# Tuning an antibody against a Paenibacillus barrel protein

The target is a stress-response A/B barrel domain-containing protein from Paenibacillus; the sequence used may be just one domain of it.

Target sequence: MVEHLVLFKLKETTTSDQRAEIVETLYTLASIEGIVEFSAGVNHSEEGKSNGFEVGMRIAFRDREALDAYLPSGQHQTTIGKIREHFADVIVLDYTH

The binder is an antibody Fv, with heavy (HC) and light (LC) variable domains.

Starting design: VH: EVQLLESGGDLIQPGGSLRLSCAASGVTFRNDALSWVRQAPGKGLEWVSIIFAEGFTAYADSVKGRFTISRDNSKNTLYLQMHSLRAEDTAVYYCARYSLRTREEVWGKGTTVTVSS VL: DIVMTQSPSFLSASVGDRVTITCRASQGIDDNLAWYQQKPGKAPKLLIQAASKLQSGVPSRFSGSGSGTEFTLTISSLQPEDFATYYCQQYYTFPYTFGQGTKVEIK

Backbone model:
């Protein structure tokens, strides 16, 4: 199983309503073939170690082939395209277990 | 075999409140999306609400602010709390469970809500 | 909201006929389209997801095609048990929406 973890830093102009809309938009990805677990949400850490990253997303894929098919997929590209204007930075971490 | 059973449908006056339940057997709610879908007498299907395993929810515009979807995984039960009921909420209410892992979907038999003076 | 429009609303056909039902989305939905079958007095049953992927246990005479805004459900050889109402549903964006339904009657 492959874990795909994504952290989003949003532009300072992004409102709390827009942040909620981003999470809602990310949840439309859950229907994509090969995904077996999905979650996304707004950061509520109080540790002071978030470096400004405000939204997290976790996708568990059944295997590496599913991740590789997801990345170039039209649904993935279209969905990210709806919200990409709000991104200031993105961190991605992939690992297998 | 996975089975879902709705309950809590009743005859109620406009402005009233009801709570629907959907109890599951043969499955533990995990890695899933749980939905309510309704069907007015002689009409088509209308999506009402969804809740994901980690608590994200979404609603049809016609029910926002009046209906609240929730889940209790320890009781293997999905709920729909309905307030400020209207005549147009009269329908059979189905619960449905979609597994992200297997991509399979199971429906309950429905429970009837009638909103009439 | 995305409006889903089915055509025809009503269809009468004989056993063995090829039946085609179309569904049009008011905007592009990629392949995020499901087809449901509902028999009188029963809950809906998911037949197809991702426009063309058959659910387990669904007979191979059912097929789906399309992407973007135009979608088709085909029954290659209509059987007596296929008498039902068929719905398309988009799950591309919230709120999810169904088409108005297509009632298939056997002559």
């Amino acid at each position: 199983m492959v874990e795909h973890l994504v952290l989003f830093k949003l532009k300072e102009t992004t409102t709390s309503d827009q942040r909620a809309e981003i999470v809602e938009t990310l949840y439309t990805l859950a229907s994509i073939e090969g995904i077996v677990e999905f979650s996304a949400g707004v950061n509520h850490s109080e540790e002071g170690k978030s470096n400004g990253f405000e939204v997290g997303m976790r996708i568990a894929f059944r295997d590496r082939e599913a991740l590789d098919a997801y990345l170039p997929s039209g649904q993935h590209q279209t969905t990210i395209g709806k919200i990409r204007e709000h991104f200031a930075d993105v961190i991605v971490l992939d690992y297998t277990h | 075999e996975v089975q879902l059973l709705e309950s809590g449908g009743d005859l109620i006056q406009p402005g009233g409140s009801l709570r629907l339940s959907c109890a599951a057997s043969g499955v533990t709610f995990r890695n899933d999306a749980l939905s309510w879908v309704r069907q007015a007498p002689g009409k088509g299907l209308e999506w009402v609400s969804i809740i994901f395993a980690e608590g994200f929810t979404a609603y049809a515009d016609s029910v926002k602010g009046r209906f609240t979807i929730s889940r209790d995984n320890s009781k293997n039960t999905l709920y729909l709390q309905m307030h400020s009921l209207r005549a147009e909420d009269t329908a059979v209410y189905y619960c449905a469970r979609y597994s992200l892992r297997t991509r399979e979907e199971v429906w309950g038999k429905g429970t009837t809500v009638t909103v009439s003076s | 909201d995305i409006v889903m429009t089915q055509s025809p609303s009503f269809l009468s056909a004989s056993v063995g006929d090829r039946v085609t039902i179309t569904c049009r989305a008011s905007q592009g939905i990629d392949d995020n389209l499901a087809w449901y079958q509902q028999k009188p007095g029963k809950a809906p049953k998911l037949l197809i997801q991702a426009a063309s992927k058959l659910q387990s246990g669904v007979p191979s005479r059912f097929s789906g095609s399309g992407s973007g805004t135009e979608f088709t459900l085909t029954i290659s050889s209509l059987q007596p048990e296929d008498f039902a109402t068929y719905y398309c549903q988009q799950y591309y964006t919230f709120p999810y929406t169904f088409g108005q339904g297509t009632k298939v009657e056997i002559k």

The site spans a helix bearing Glu24, Tyr27 and Ser31, the loop from Ile32 to Ile35, a strand carrying Val36 and Glu37, and another helix around Gln75. Antibody residues are marked HC or LC and numbered sequentially along each chain; unmarked residues are the target's. All structures and binding effects here are model predictions, and experiments might tell a different story.

## 1. HC Arg103→Pro

HC Arg103, in CDR-H3, hydrogen-bonded to the backbone of Ser31, Ile32 and Ile35. Proline brought a large predicted loss against the starting design, and the complex could not be modelled reliably. Proline cannot donate those bonds and may also have distorted the CDR.

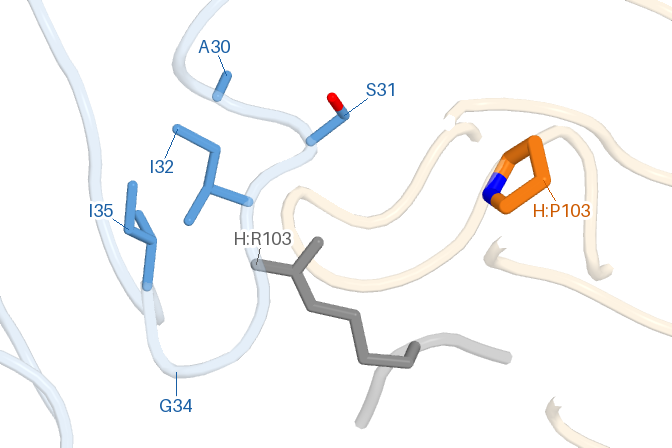
HC Arg103→Pro laid onto the earlier pose near Ser31, Ile32 and Ile35, with the old side chain gray, the new one orange and target residues blue. Dashes in these pictures mark polar contacts in a single prediction; the text counts only contacts that most of the models share.

## 2. HC Phe56→Tyr + LC Tyr92→Phe

HC Phe56, in CDR-H2, lay against Val23, Glu24 and Tyr27, while LC Tyr92, in CDR-L3, grazed Thr28, Thr78 and Lys82. Predicted affinity decreased sharply, leaving no dependable pose. One ring gained a hydroxyl and the other lost one, and either could have been responsible.

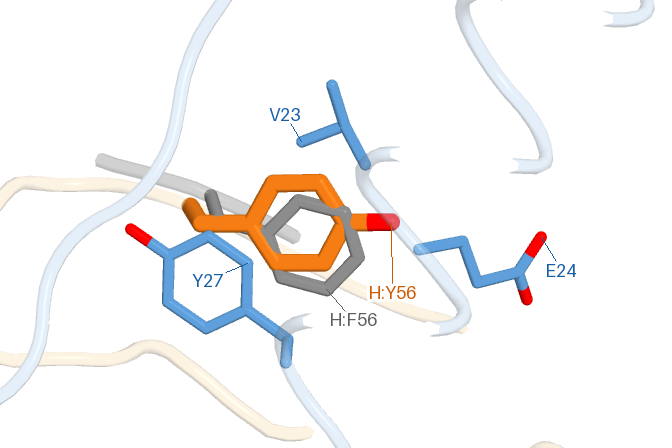
HC Phe56→Tyr beside Val23, Glu24 and Tyr27.

## 3. HC Phe52→Tyr + HC Glu54→Gly

In CDR-H2, HC Phe52 rested on Tyr27 and HC Glu54 on Ser39. The pair gave a predicted gain and was carried forward.

HC Tyr52 reached Ala30 as well as Tyr27, HC Gly54 just brushed Tyr27, and HC Phe56 lost touch with Val23. Broader ring packing may have helped, as may glycine's flexibility or the removal of an acid near an acidic surface.

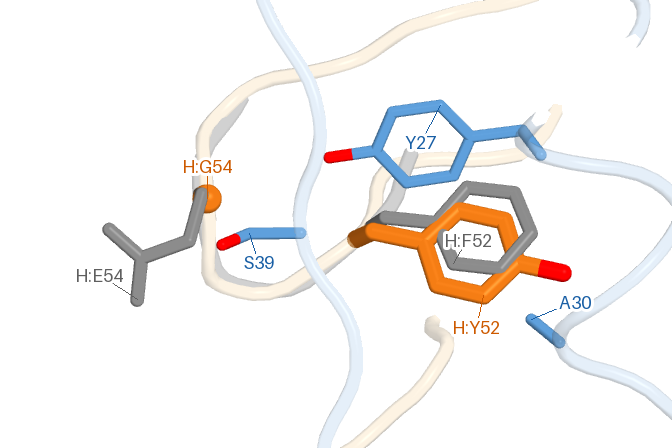
HC Phe52→Tyr + HC Glu54→Gly with Tyr27, Ala30 and Ser39.

## 4. HC Phe56→Val

In the best design so far, HC Phe56 covered Glu24 and Tyr27. Valine was predicted to impair binding. It kept only Tyr27, and new contacts elsewhere, HC Leu100 against Ala30 and a hydrogen bond from LC Tyr92 to Thr78, did not compensate. A small branched side chain probably covers too little of this helix.

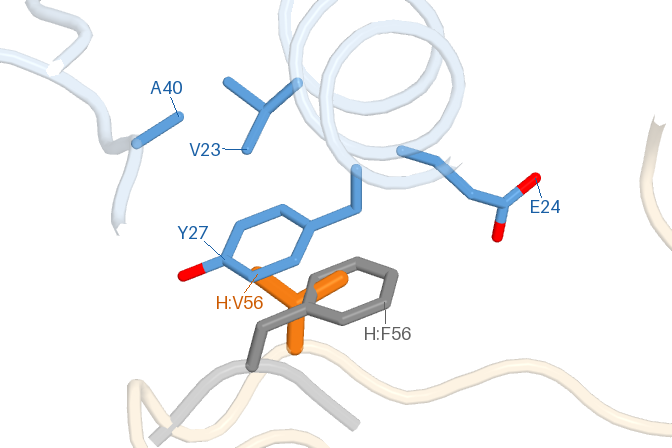
HC Phe56→Val near Val23, Glu24 and Tyr27.

## 5. HC Gly54→Pro

HC Gly54 made only glancing contact with Tyr27. The predicted effect of proline was negative. It made no lasting target contact, and HC Leu100 lost its packing against Glu37. The rigid ring may have reshaped CDR-H2 and shifted the fit.

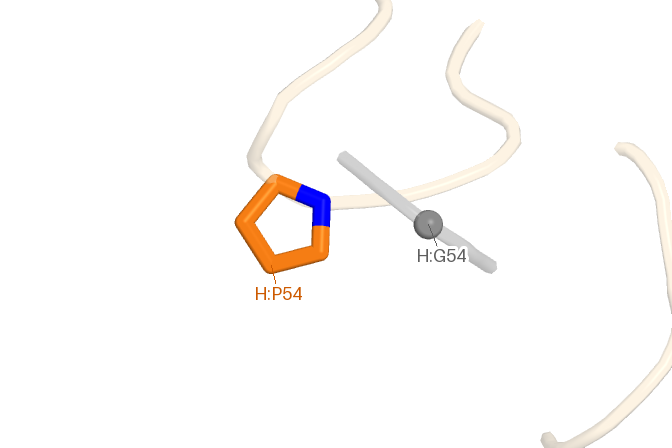
HC Gly54→Pro, with the old binder laid onto the new pose and no target residue near enough to draw.

## 6. HC Gly54→Glu + HC Arg101→Ala

HC Gly54 skimmed Tyr27, while HC Arg101, in CDR-H3, leaned on Val36 and formed a salt bridge with Glu37. Predicted affinity decreased.

The restored HC Glu54 regained Ser39, but HC Ala101 hardly reached Val36 and the salt bridge was gone. Losing that charge pair is a plausible cause, although the returning acid may have contributed.

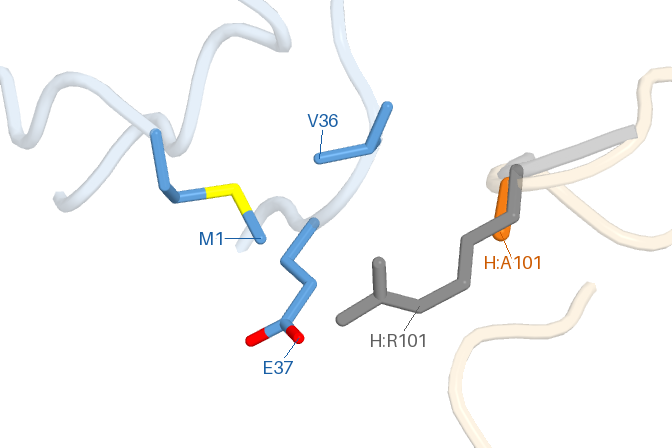
HC Arg101→Ala near Val36 and Glu37.

## 7. HC Phe56→Ile + LC Asn32→Phe

HC Phe56 sat against Glu24 and Tyr27, and LC Asn32, in CDR-L1, hydrogen-bonded to Ser31 and Gln75. The result was a large predicted loss, with no trustworthy pose. Isoleucine may share valine's shortcomings, while phenylalanine adds bulk and cannot replace asparagine's hydrogen bonds.

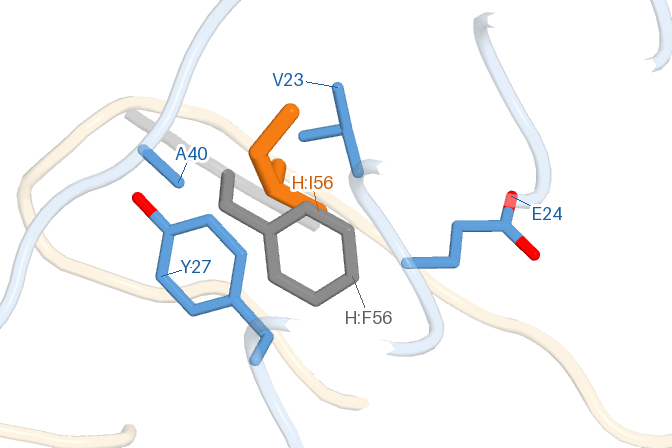
HC Phe56→Ile beside Val23, Glu24 and Tyr27.

## 8. HC Gly54→Asp + LC Asn32→Gly

This variant changed HC Gly54, at the edge of Tyr27, and LC Asn32, the link between Ser31 and Gln75. It was predicted to impair binding severely, and its placement was uncertain. Glycine has no side chain to make that link, and aspartate returned negative charge to CDR-H2; either might have hurt.

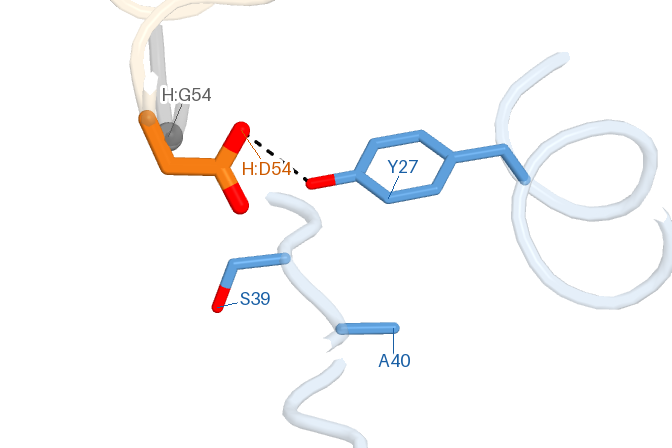
HC Gly54→Asp near Tyr27, Ser39 and Ala40.

## 9. HC Tyr52→Leu + HC Ala53→Pro

HC Tyr52 lay against Tyr27 and Ala30, whereas HC Ala53 had no persistent target contact. Predicted affinity fell steeply, and no reliable complex emerged. Leucine may have fitted the helix less well than a flat ring, or proline may have bent the loop.

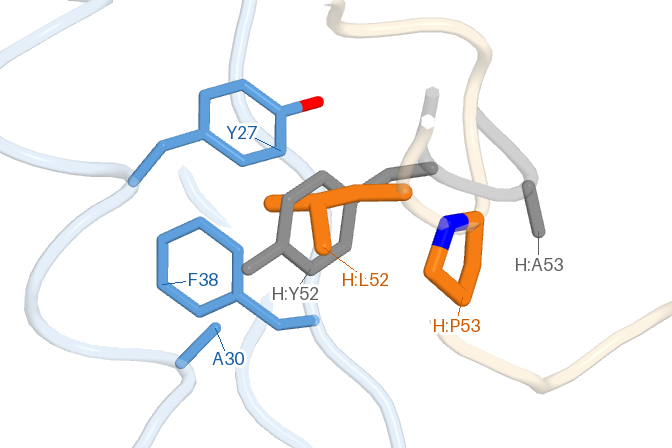
HC Tyr52→Leu + HC Ala53→Pro near Tyr27, Ala30 and Phe38.

## 10. HC Phe56→Thr + LC Tyr92→Gln

HC Phe56 contacted Glu24 and Tyr27, and LC Tyr92 lightly touched Thr28, Thr78 and Lys82. The predicted effect was strongly negative, with the pose left unresolved. Both rings gave way to smaller polar groups, probably reducing the surface available for packing.

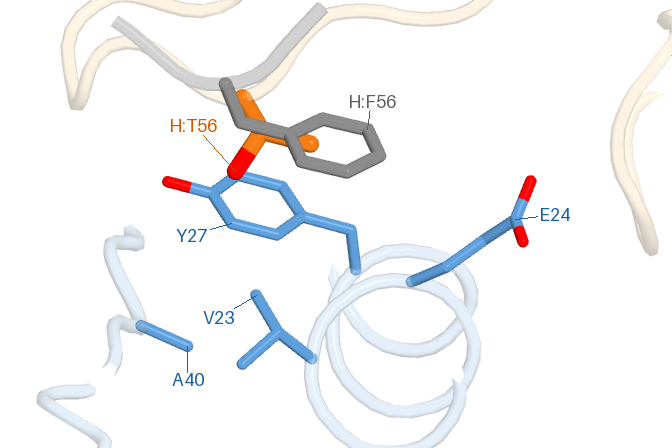
HC Phe56→Thr laid onto the earlier pose near Val23, Glu24 and Tyr27.

## 11. HC Phe56→Met + HC Arg101→Tyr

Here the mutations replaced HC Phe56, on Glu24 and Tyr27, and HC Arg101, on Val36 and Glu37. A large predicted loss followed, without a credible pose. Methionine lacks a rigid flat face and tyrosine cannot form a salt bridge, so two separate patches may have suffered.

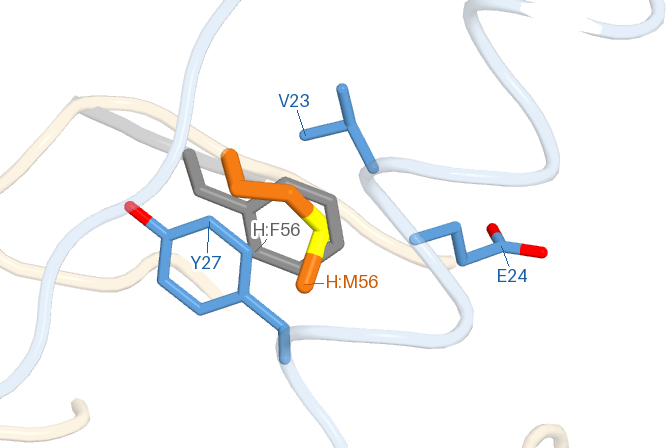
HC Phe56→Met beside Val23, Glu24 and Tyr27.

## 12. LC Asp30→Tyr

LC Asp30, in CDR-L1, only grazed Gly74 and Gln75. Tyrosine was predicted to improve binding and joined the best design so far.

It settled against both residues and hydrogen-bonded to Thr78 and the Gly74 backbone, although LC Lys53 lost its packing against Glu33. Glycine leaves a helix surface exposed, which likely suited a flat ring with a polar tip.

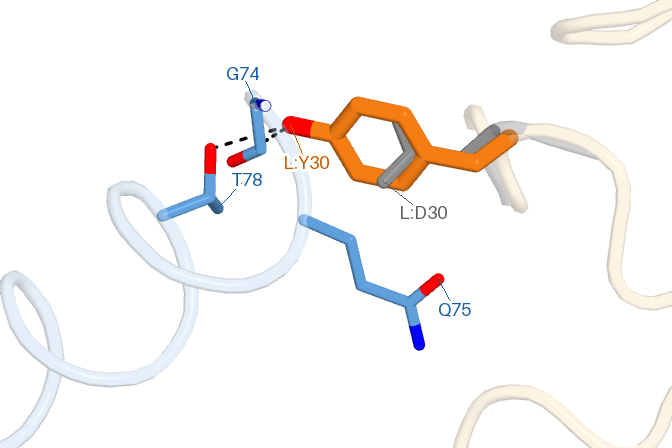
LC Asp30→Tyr with Gly74, Gln75 and Thr78.

## 13. HC Arg103→Thr

In the updated model, HC Arg103 hydrogen-bonded to the Ile35 backbone. Threonine produced a large predicted loss and no convincing pose. Though able to donate a hydrogen bond, it is probably too short to reach the target's loop.

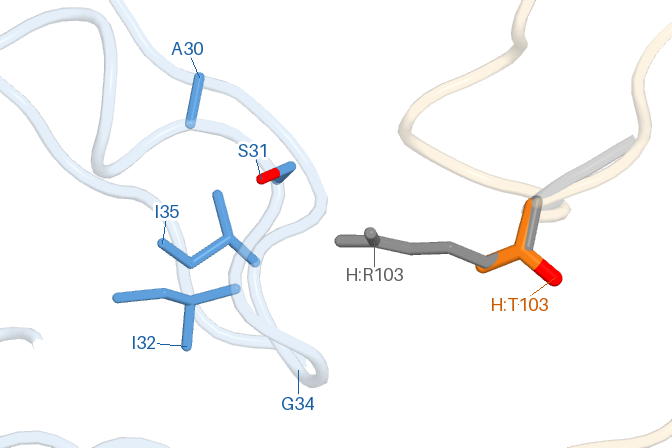
HC Arg103→Thr near Ser31, Ile32 and Ile35.

## 14. HC Ala33→Val + LC Thr93→Asp

HC Ala33, in CDR-H1, had no stable target contact, and LC Thr93, in CDR-L3, brushed Thr28. Predicted affinity increased, and both mutations were kept.

HC Val33 still made no lasting contact, while LC Asp93 lightly touched Thr28 and Lys82. These contacts hardly explain the gain. Attraction to Lys82 or firmer packing within the antibody are both possible.

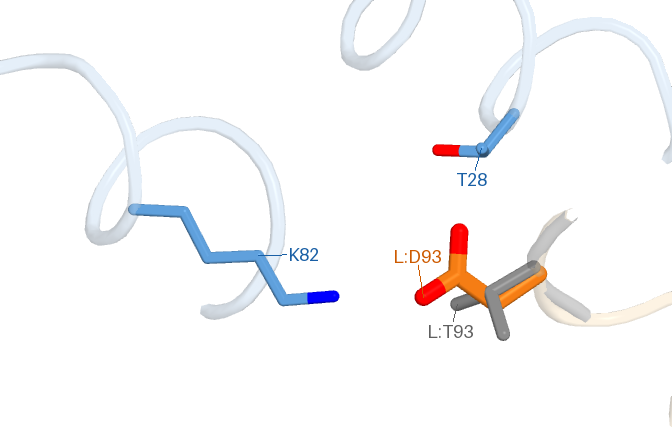
LC Thr93→Asp near Thr28 and Lys82.

## 15. HC Phe56→Trp

HC Phe56 still rested on Glu24 and Tyr27. With tryptophan, predicted affinity was essentially unchanged, so phenylalanine stayed. The larger ring touched the same two residues, suggesting that there was room for extra bulk but nothing to gain from it.

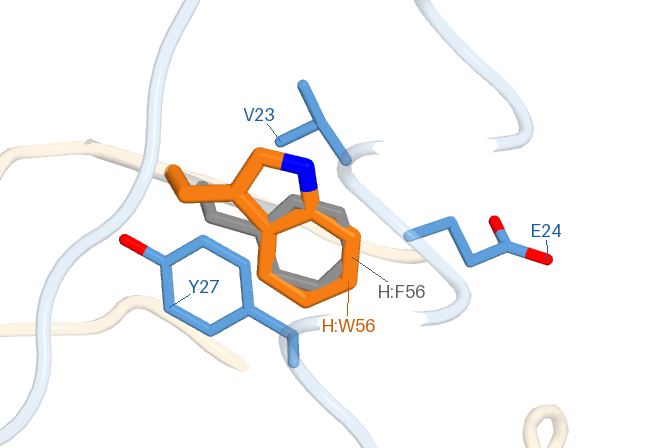
HC Phe56→Trp beside Val23, Glu24 and Tyr27.

## 16. HC Leu100→Ile + LC Tyr30→Ile

HC Leu100, in CDR-H3, lay along Val36 and Glu37. LC Tyr30 covered Gly74, Gln75 and Thr78, hydrogen-bonding to Gly74 and Thr78. The predicted effect was strongly negative.

HC Ile100 shifted to Ile35 and Val36, while LC Ile30 kept only Gln75 and lost the hydrogen bonds. Removing the tyrosine probably mattered, but altered branching in CDR-H3 may have added to the cost.

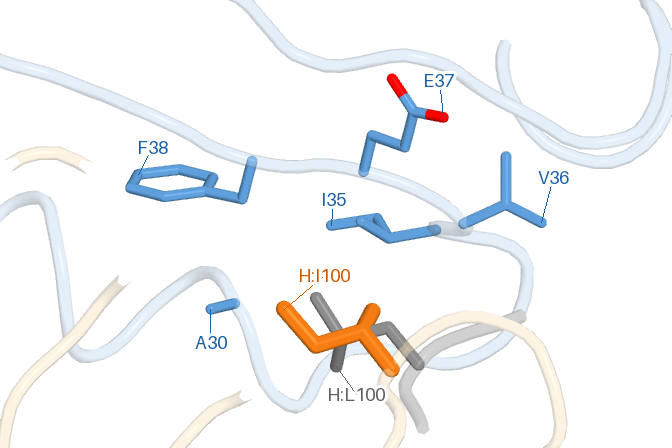
HC Leu100→Ile near Ile35, Val36 and Glu37.

## 17. HC Tyr52→Ala + HC Arg103→Lys

HC Tyr52 contacted Tyr27 and Ala30, and HC Arg103 bonded to the backbone of Ser31, Ile32 and Ile35. Predicted affinity dropped markedly, and the pose was unreliable. Lysine keeps the charge but lacks arginine's broad array of hydrogen-bond donors. Since alanine removed a ring at the same time, lysine's own effect is unknown.

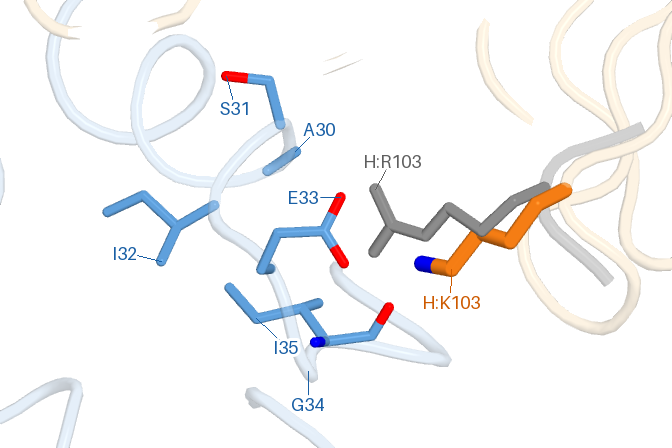
HC Arg103→Lys laid onto the earlier pose near Ser31, Ile32 and Ile35.

## What this target wants from a binder

The best design overall was variant 14, carrying HC Ala33→Val + HC Phe52→Tyr + HC Glu54→Gly + LC Asp30→Tyr + LC Thr93→Asp. It showed a large predicted gain over the start and a confidently modelled interface.

Final design: VH: EVQLLESGGDLIQPGGSLRLSCAASGVTFRNDVLSWVRQAPGKGLEWVSIIYAGGFTAYADSVKGRFTISRDNSKNTLYLQMHSLRAEDTAVYYCARYSLRTREEVWGKGTTVTVSS VL: DIVMTQSPSFLSASVGDRVTITCRASQGIYDNLAWYQQKPGKAPKLLIQAASKLQSGVPSRFSGSGSGTEFTLTISSLQPEDFATYYCQQYYDFPYTFGQGTKVEIK

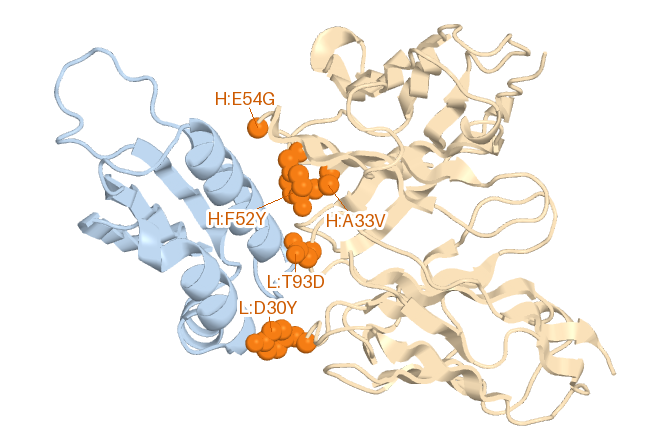
The whole final complex, with the target pale blue, the binder pale orange and side chains that differ from the start as orange spheres.

The predictions favor aromatic rings against the helices: HC Tyr52 and phenylalanine or tryptophan at HC 56 around Tyr27, and LC Tyr30, with its hydrogen-bonding tip, at Gly74 and Thr78. LC Tyr91 on Ser31 and LC Phe94 on Glu24, Tyr27 and Thr28 fit this pattern but were never varied.

At the loop and strand, they favor HC Arg103 for backbone hydrogen bonds, with support from paired mutations for HC Arg101 opposite Glu37, HC Leu100 on Val36 and Glu37, and LC Asn32 between Ser31 and Gln75. HC Asn31 bonding to Glu37 and LC Lys53 pairing with Glu33 completed this polar network, though neither was tested. HC Gly54, HC Val33 and LC Asp93 are worth keeping, with their individual benefits unresolved.

The predictions argue against proline or threonine at HC 103, proline at HC 54 and valine at HC 56. More tentatively, they discourage acids at HC 54 and any mutation that gives up an interface ring, the salt bridge to Glu37 or the hydrogen bonds of LC Asn32.